# Learning nanobody design on a MipA/OmpV family protein

The target is a MipA/OmpV family protein from Rhabdonatronobacter sediminivivens, possibly just one domain of it.

Target sequence: MALAESPRLAFGLGPQAVIAPSYPGADSYTARPGAIFQLQNLRLGGVTLSESDGWFDRDGTGFRGSLRVLSARKASDNPELQGLEDLSTALELGGGIYHKTREFQIYLDLRHGVTGHRGWVGEAGIDMFLRPVDGLTLAAGPRVGFADGGYMRQYFGVTGAESADSGLAAFTPGSGFHSAGVGLRAVYELNQDWAILGSVGYDRLIGDAGRSPIARQGSRDQFSVTLGVARVLRLH

Starting nanobody: QVQLQESGGGLVQAGGSLRLSCAASGSTISNRRMTWYRQAPGKQREWVATMYKKDETDYASSVEGRFTLSRDNAKNTVYLQMNSLKPEDTAVYYCNLLVGRTLYWGQGTQVTVSS

Structure prediction before any mutation:
């Protein structure tokens, strides 16, 4: 009996559309292109370094990668923020730990802004899984976001100089929890190679993020929608 | 089409009071951000006070306790009550209004505080 050999590298890749607040705390929304990337398998020298259950983490306790891109915030694009310093696009890289069953998952992710804000951010939450029809998996549940002082000061702080130029009160946020919310992720596997992926999220800015003049002039309620299609690419 | 008109400026002796008005046309002011700035000759514009949504207010440290913002939605006007005026409060005072993502500015009103 011969067993099929798993690929050395497998990952999902494809485009998505993103609708989200123009910046953390905005009451305006921006539609923009994005990308789907998800590592599914990696072996080097016969050693498996990462392996998923398709588009989801494997059952049991494990580790995963964590990545997020946070869009730039520029005063030229956001006149209500005139006088605030521009923030560049941030690439956040990190990892997470999880415990997963078929019915639920708990997780904790930590990421570092390797470009942009250069701070530490995290998310913890619970997902519950439903499989209403063959090929469709829904994951939904509550989550909290947290960050260090560097991230908080950049996205939710207003310096004295910025206050003078912007008309927003000076504000120095501390590290801590900045949001609480719920998310829904849907993956519809069309076949072994292609999937449609979507998400809807709601987060309420809390703590110092909710007290920030940036959120007070905008909104504490933050909604997001993504929809995309991706292909699994395999190298044996 | 949104226009702001400041009024209520003038000459006053130190220790006196003035009430500035910023009347809006072309948009309502209810639940909108409105900000007062001032600029003295030869100086950079200085933030004075801001009224946010739900009538939350913040003041620059130089005026806190002496200046008070209020809003009259029926008259579509924001007021800046300035008490205990000092010669250093002498400036042209400007208001602005945030409508959506656009800031609208008034022409300004002169406040002069004599010794």
């Amino acid at each position: 009996m011969a067993l099929a050999e798993s690929p050395r590298l497998a990952f999902g890749l494809g485009p998505q559309a993103v609708i989200a607040p123009s910046y953390p705390g905005a009451d305006s929304y921006t539609a923009r292109p994005g990308a789907i990337f998800q590592l599914q398998n990696l072996r080097l020298g016969g050693v498996t370094l990462s392996e998923s259950d398709g588009w989801f983490d494997r059952d049991g306790t494990g580790f995963r990668g964590s990545l997020r891109v946070l869009s730039a915030r520029k005063a030229s694009d956001n006149p209500e923020l005139q006088g605030l310093e521009d923030l560049s696009t941030a690439l956040e890289l990190g990892g997470g730990i999880y415990h997963k069953t078929r019915e639920f998952q708990i997780y904790l992710d930590l990421r570092h802004g390797v470009t942009g804000h250069r701070g530490w951010v995290g998310e913890a939450g619970i997902d519950m899984f439903l499989r209403p029809v063959d090929g469709l998996t829904l994951a939904a549940g509550p989550r909290v976001g947290f960050a260090d002082g560097g991230y908080m000061r950049q996205y939710f702080g207003v310096t004295g100089a910025e206050s003078a130029d912007s008309g927003l009160a000076a504000f120095t946020p501390g590290s801590g929890f900045h949001s609480a919310g719920v998310g829904l992720r849907a993956v519809y596997e069309l076949n072994q190679d292609w999937a449609i992926l979507g998400s809807v999220g709601y987060d309420r800015l809390i703590g110092d993020a909710g007290r920030s003049p940036i959120a007070r002039q905008g909104s504490r309620d933050q909604f997001s929608v993504t929809l995309g299609v991706a292909r699994v690419l395999r190298l044996h | 089409q949104v226009q702001l008109q400041e009024s209520g400026g003038g000459l006053v002796q130190a220790g006196g009071s003035l009430r500035l008005s910023c009347a809006a046309s072309g948009s309502t002011i209810s639940n909108r951000r409105m900000t007062w700035y001032r600029q003295a000759p030869g100086k950079q514009r200085e933030w004075v006070a801001t009224m946010y949504k739900k009538d939350e207010t913040d003041y620059a440290s130089s005026v806190e306790g002496r200046f008070t913002l209020s809003r009259d939605n029926a008259k579509n006007t924001v007021y800046l009550q300035m008490n205990s005026l000092k010669p250093e409060d002498t400036a042209v005072y400007y208001c602005n209004l945030l409508v959506g993502r656009t800031l609208y500015w008034g022409q300004g009103t002169q406040v002069t505080v004599s010794s």

The site combines loops and helices, mainly target residues D27, A75 to Q82, S163 to A169 and R216 to R220. Numbering is sequential along each chain and follows no antibody scheme. The complexes described here are computer models, and every binding outcome is a prediction drawn from them.

Each round alters the incumbent, the best design so far, and is judged against it.

## Round 1: Y to R at position 52

Q: What does arginine do in place of this CDR2 tyrosine?

A: Predicted binding is greatly reduced. Binder Y52 rests against target P213 and R216 and hydrogen-bonds to the backbone of A169. The arginine variant cannot be placed reliably, so repulsion from target R216 is only a possible cause.

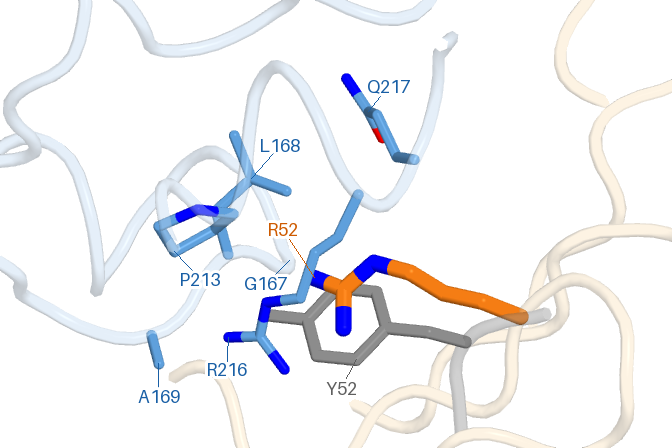
Y to R at position 52, with the old side chain gray, the new one orange and target residues, including A169, P213 and R216, blue. In every panel, a dashed line is a polar contact in that particular model; the text follows the consensus of the predictions, so the two can differ.

## Round 2: Y to E at position 52

Q: How does a negative charge fare here?

A: It reduces predicted binding. Binder E52 lies against target Q217, giving up tyrosine's contacts without forming a salt bridge to R216. Nearby opposite charges do not necessarily pair.

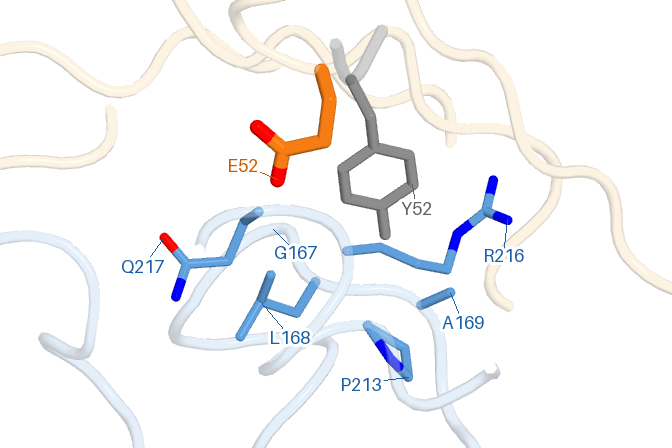
Y to E at position 52, with target P213, R216 and Q217.

## Round 3: D to H at position 58

Q: What follows when this CDR2 aspartate becomes histidine?

A: Predicted binding is sharply reduced. Binder D58 contacts target A169 and forms a salt bridge with R216. Histidine is mostly neutral and probably cannot replace that pairing, though its modeled placement is too uncertain to tell.

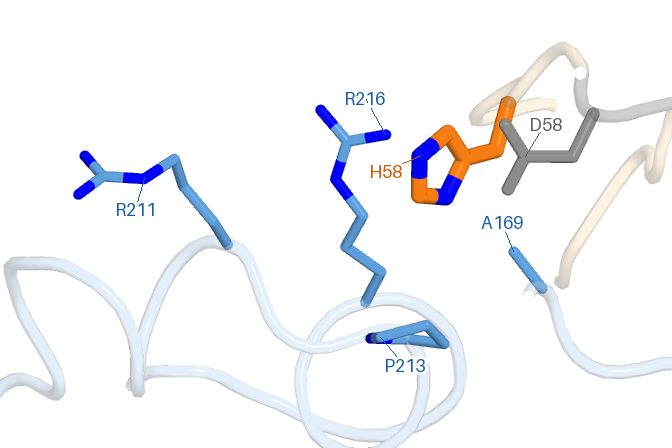
D to H at position 58, with target A169 and R216.

## Round 4: L to Q at position 103

Q: What happens with glutamine in place of this CDR3 leucine?

A: Predicted binding is improved, and Q103 joins the incumbent. Leucine only grazes target P79 and Q82, whereas glutamine hydrogen-bonds to the P79 backbone. That bond may explain the gain, although binder W47 and R101 each give up a hydrogen bond.

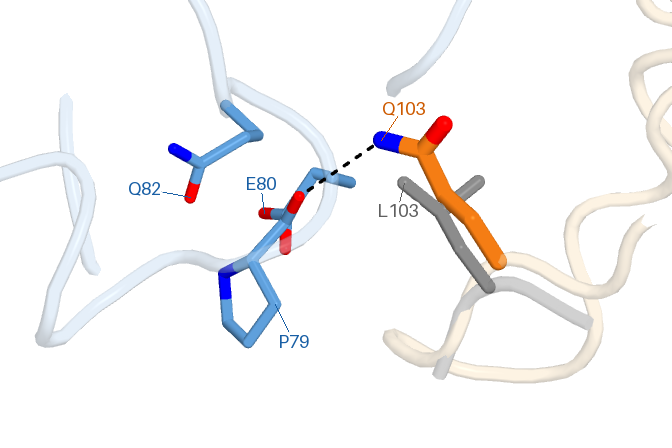
L to Q at position 103, with target P79, E80 and Q82.

## Round 5: E to Y at position 56

Q: How does tyrosine compare with this CDR2 glutamate?

A: It greatly reduces predicted binding. In the incumbent, E56 forms salt bridges with target R216 and R220. Tyrosine leans on R216 but has no charge to offer either arginine, the likely cause of the loss.

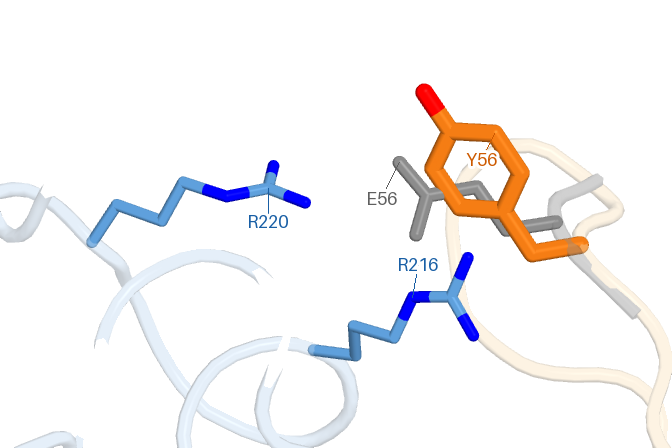
E to Y at position 56, with target R216 and R220.

## Round 6: E to N at position 56

Q: What about a small, neutral amide there?

A: Predicted binding is reduced, so E56 stays. Binder N56 hydrogen-bonds to the backbone of target R216, but the salt bridges are gone. Both neutral replacements suggest that the negative charge matters.

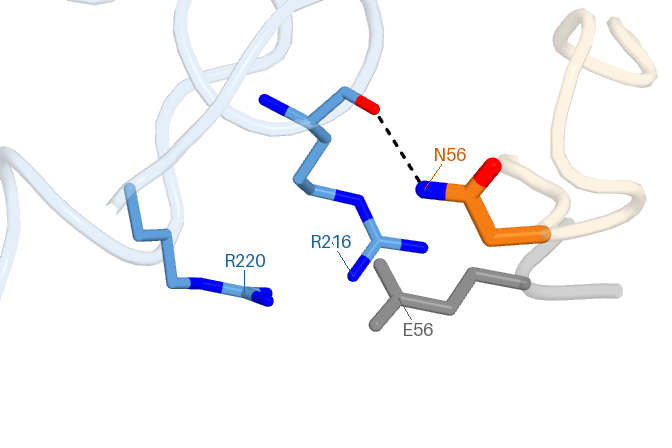
E to N at position 56, with target R216 and R220.

## Round 7: Y to W at position 52

Q: What does a larger aromatic side chain do here?

A: Predicted binding is strongly reduced. Tryptophan keeps tyrosine's contacts with target P213, R216 and Q217 but loses the hydrogen bond to the A169 backbone. Binder R33 also leaves target E80 and L168, suggesting that the added bulk disturbs the surrounding fit.

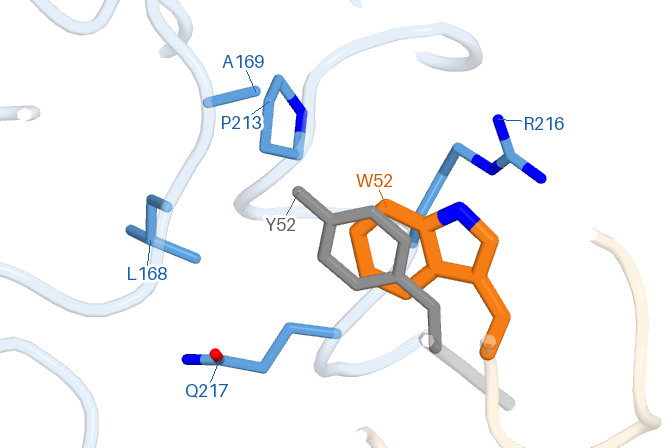
Y to W at position 52, with target A169, P213, R216 and Q217.

## Round 8: K to Y at position 53

Q: How does the design respond when this CDR2 lysine becomes tyrosine?

A: Its predicted binding is reduced. Binder K53 forms a salt bridge with target D27 and a hydrogen bond with the G218 backbone. Tyrosine keeps neither and merely brushes R216, so a long, positive side chain seems better suited.

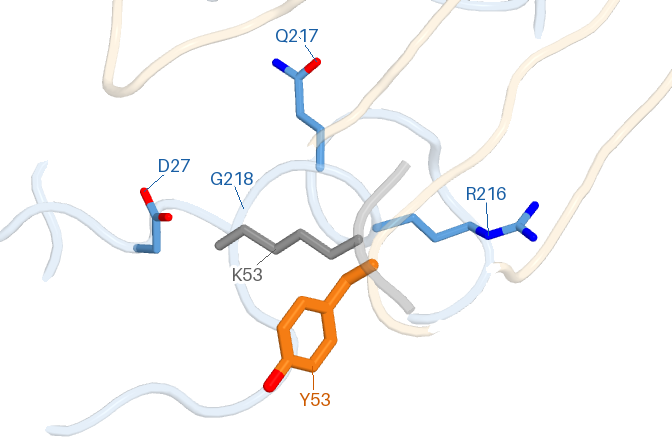
K to Y at position 53, with target D27, R216 and G218.

## Round 9: T to I at position 35 and D to G at position 58

Q: What comes of pairing isoleucine in CDR1 with glycine in CDR2?

A: Together they reduce predicted binding. Binder I35 meets target G167 more fully than threonine does, but G58 loses the A169 contact and the R216 salt bridge. The missing bridge is a plausible cause, though neither substitution is tested alone.

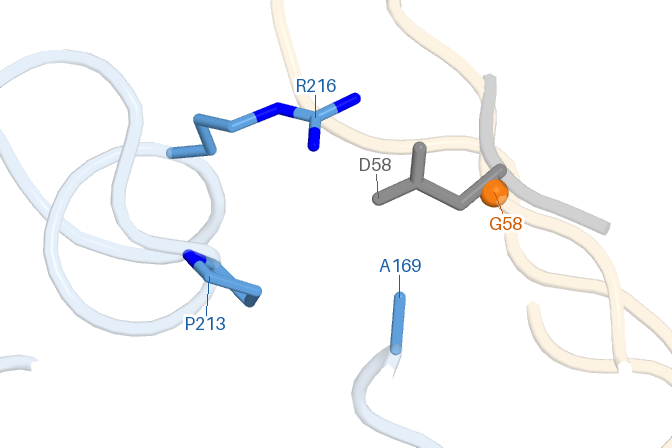
D to G at position 58, with target A169, P213 and R216.

## Round 10: L to P at position 98

Q: What is the effect of proline at this CDR3 position?

A: Predicted binding is greatly reduced. Binder L98 sits against target E80, while proline finds no lasting contact. Proline also restricts the backbone and may reshape the loop, which would fit the altered contacts of binder R33, Y37 and W47.

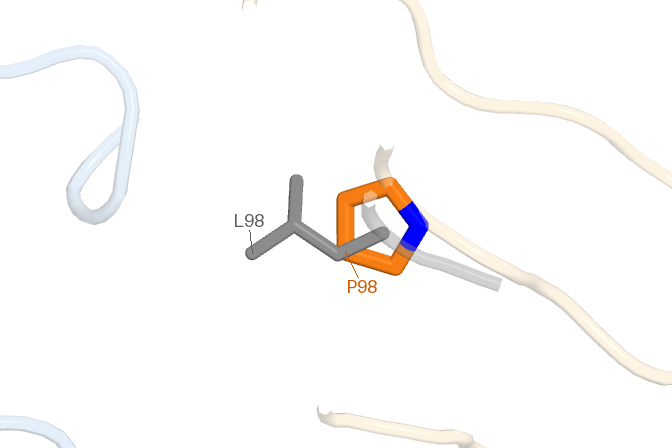
L to P at position 98, with the old binder overlaid on the new pose and no target residue near enough to draw.

## Round 11: D to Y at position 58

Q: How does tyrosine fare in place of this aspartate?

A: It sharply reduces predicted binding. Binder Y58 touches target A169 and R216 and even hydrogen-bonds to the arginine, yet a neutral bond apparently cannot stand in for the salt bridge. Binder Q103 also loses its bond to target P79.

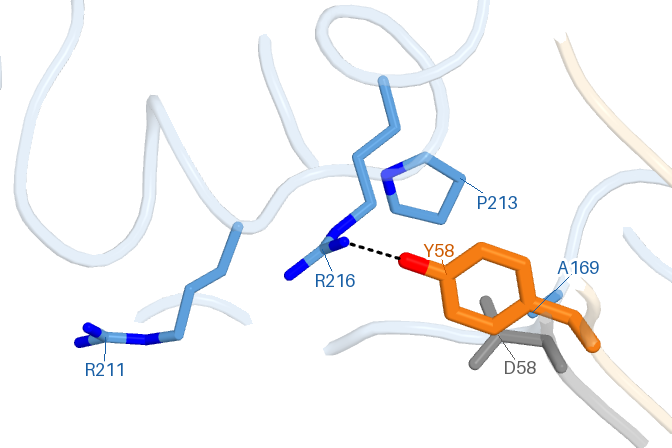
D to Y at position 58, with target A169 and R216.

## Round 12: D to L at position 58

Q: And leucine, similar to aspartate in shape but nonpolar?

A: Predicted binding is again greatly reduced. The model gives no trustworthy arrangement from which to read contacts. Still, every replacement for binder D58 removes its charge and fares worse, pointing to the pairing with target R216.

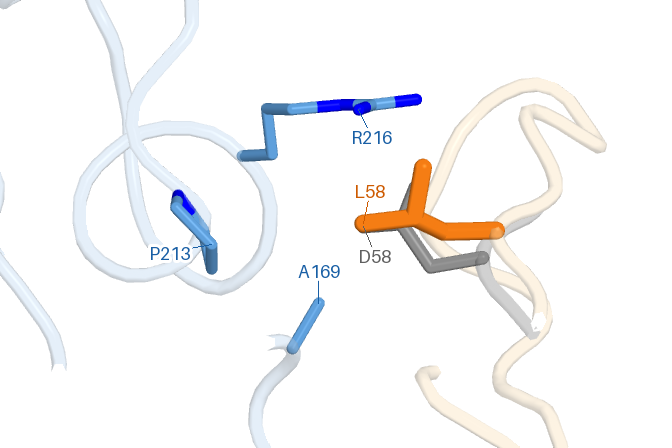
D to L at position 58, with target A169, P213 and R216.

## Round 13: L to G at position 98 and R to E at position 101

Q: What happens when CDR3 takes a glycine and a charge reversal?

A: The pair strongly reduces predicted binding. Binder G98 loses leucine's contact with target E80. Binder R101 has a salt bridge to E80 and hydrogen bonds to N78 and the D77 backbone, whereas E101 only bonds through its own backbone to Q82. Either substitution, or both, could be responsible.

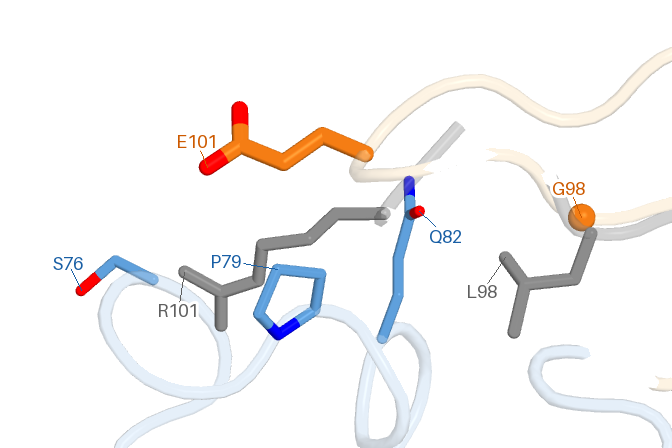
R to E at position 101 and L to G at position 98, with target S76, P79 and Q82 and the old binder overlaid on the new pose.

## Round 14: D to G at position 55 and R to Y at position 101

Q: What do glycine in CDR2 and tyrosine in CDR3 do together?

A: They improve predicted binding, and both enter the incumbent. Binder Y101 gives up the salt bridge to target E80 but lies against S76 and P79, hydrogen-bonds to the S76 backbone, and bonds through its own backbone to Q82. Position 55 has no persistent target contact before or after. The ring's fit may explain the gain, but glycine could also help the loop bend, so the credit cannot be assigned.

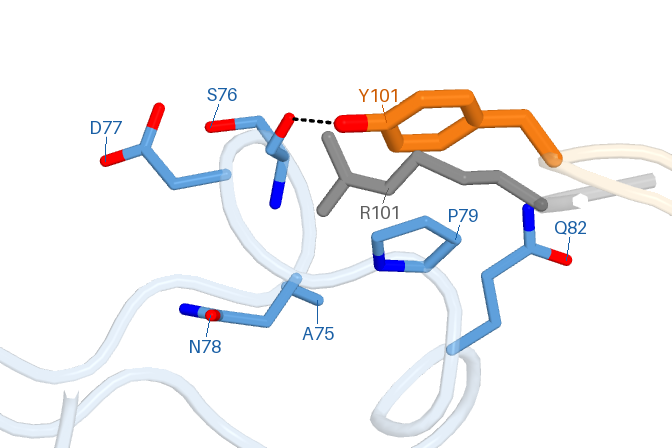
R to Y at position 101, with target S76, P79 and Q82 and the old binder overlaid on the new pose.

## Round 15: Y to L at position 52

Q: How does leucine compare with tyrosine here?

A: Predicted binding is improved, and L52 is carried forward. In this incumbent, Y52 touches target L168, P213 and Q217 and bonds to the A169 backbone. Leucine instead settles against R216 and Q217, while binder W47 regains its hydrogen bond to the target's G167 backbone. A compact nonpolar group may suit the carbon-rich stems of those two polar residues.

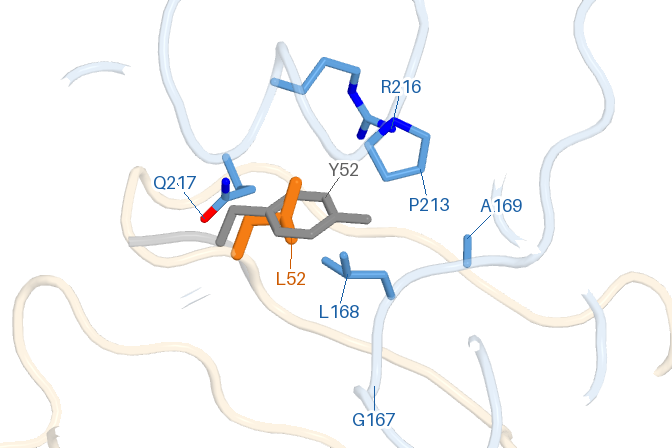
Y to L at position 52, with target P213, R216 and Q217.

## Round 16: L to Q at position 52

Q: What if that leucine becomes glutamine?

A: Predicted binding is reduced, so L52 remains. Glutamine loses the packing against target R216 and only skims G167, L168 and Q217. Since the two side chains are similar in size, leucine's nonpolar character probably matters.

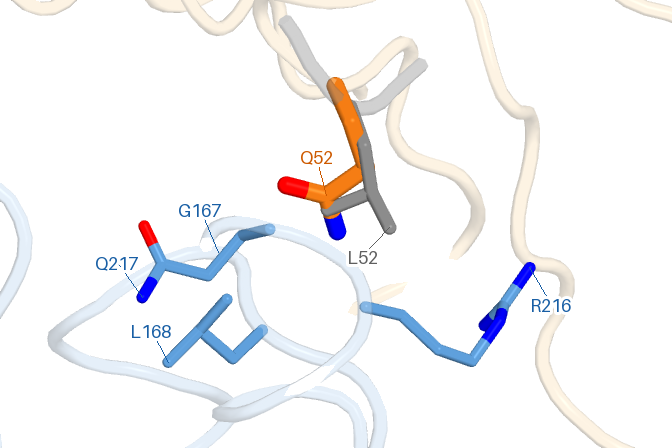
L to Q at position 52, with target G167, L168, R216 and Q217.

## The resulting design

The best design comes from round 15, with predicted binding greatly improved over the start. It carries Y to L at position 52, D to G at position 55, R to Y at position 101 and L to Q at position 103.

Final sequence: QVQLQESGGGLVQAGGSLRLSCAASGSTISNRRMTWYRQAPGKQREWVATMLKKGETDYASSVEGRFTLSRDNAKNTVYLQMNSLKPEDTAVYYCNLLVGYTQYWGQGTQVTVSS

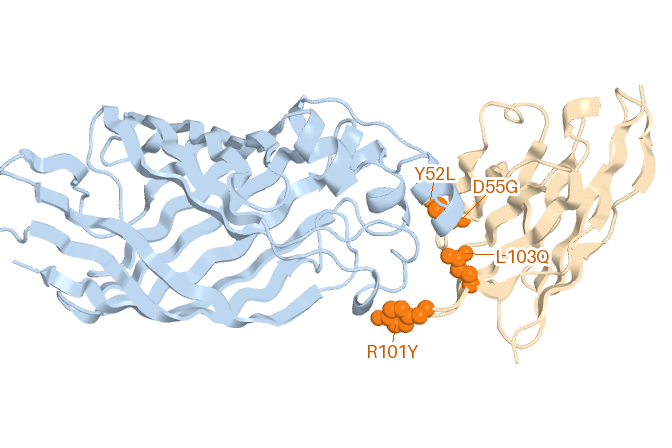
The whole final complex, with the target pale blue, the binder pale orange and the substituted side chains as orange spheres.

## What this target wants

The predictions favor matched charges in CDR2: acidic side chains at binder positions 56 and 58 for target R216, and lysine at 53 for target D27. At position 52 they favor compact, nonpolar leucine, at least alongside the other retained substitutions.

In CDR3 they favor keeping L98, with Y101 against target S76 and P79, a benefit seen only together with G55. Glutamine suits position 103, apparently by bonding to the target backbone, though its partner shifts from P79 to D165 in the final model. Binder R33, Y37, W47 and T50 also hydrogen-bond to the target backbone, chiefly from A164 to G167, but no substitution tests them.

The predictions argue against removing the charges at 53, 56 or 58, placing proline at 98, or putting a charge, glutamine or bulky tryptophan at 52.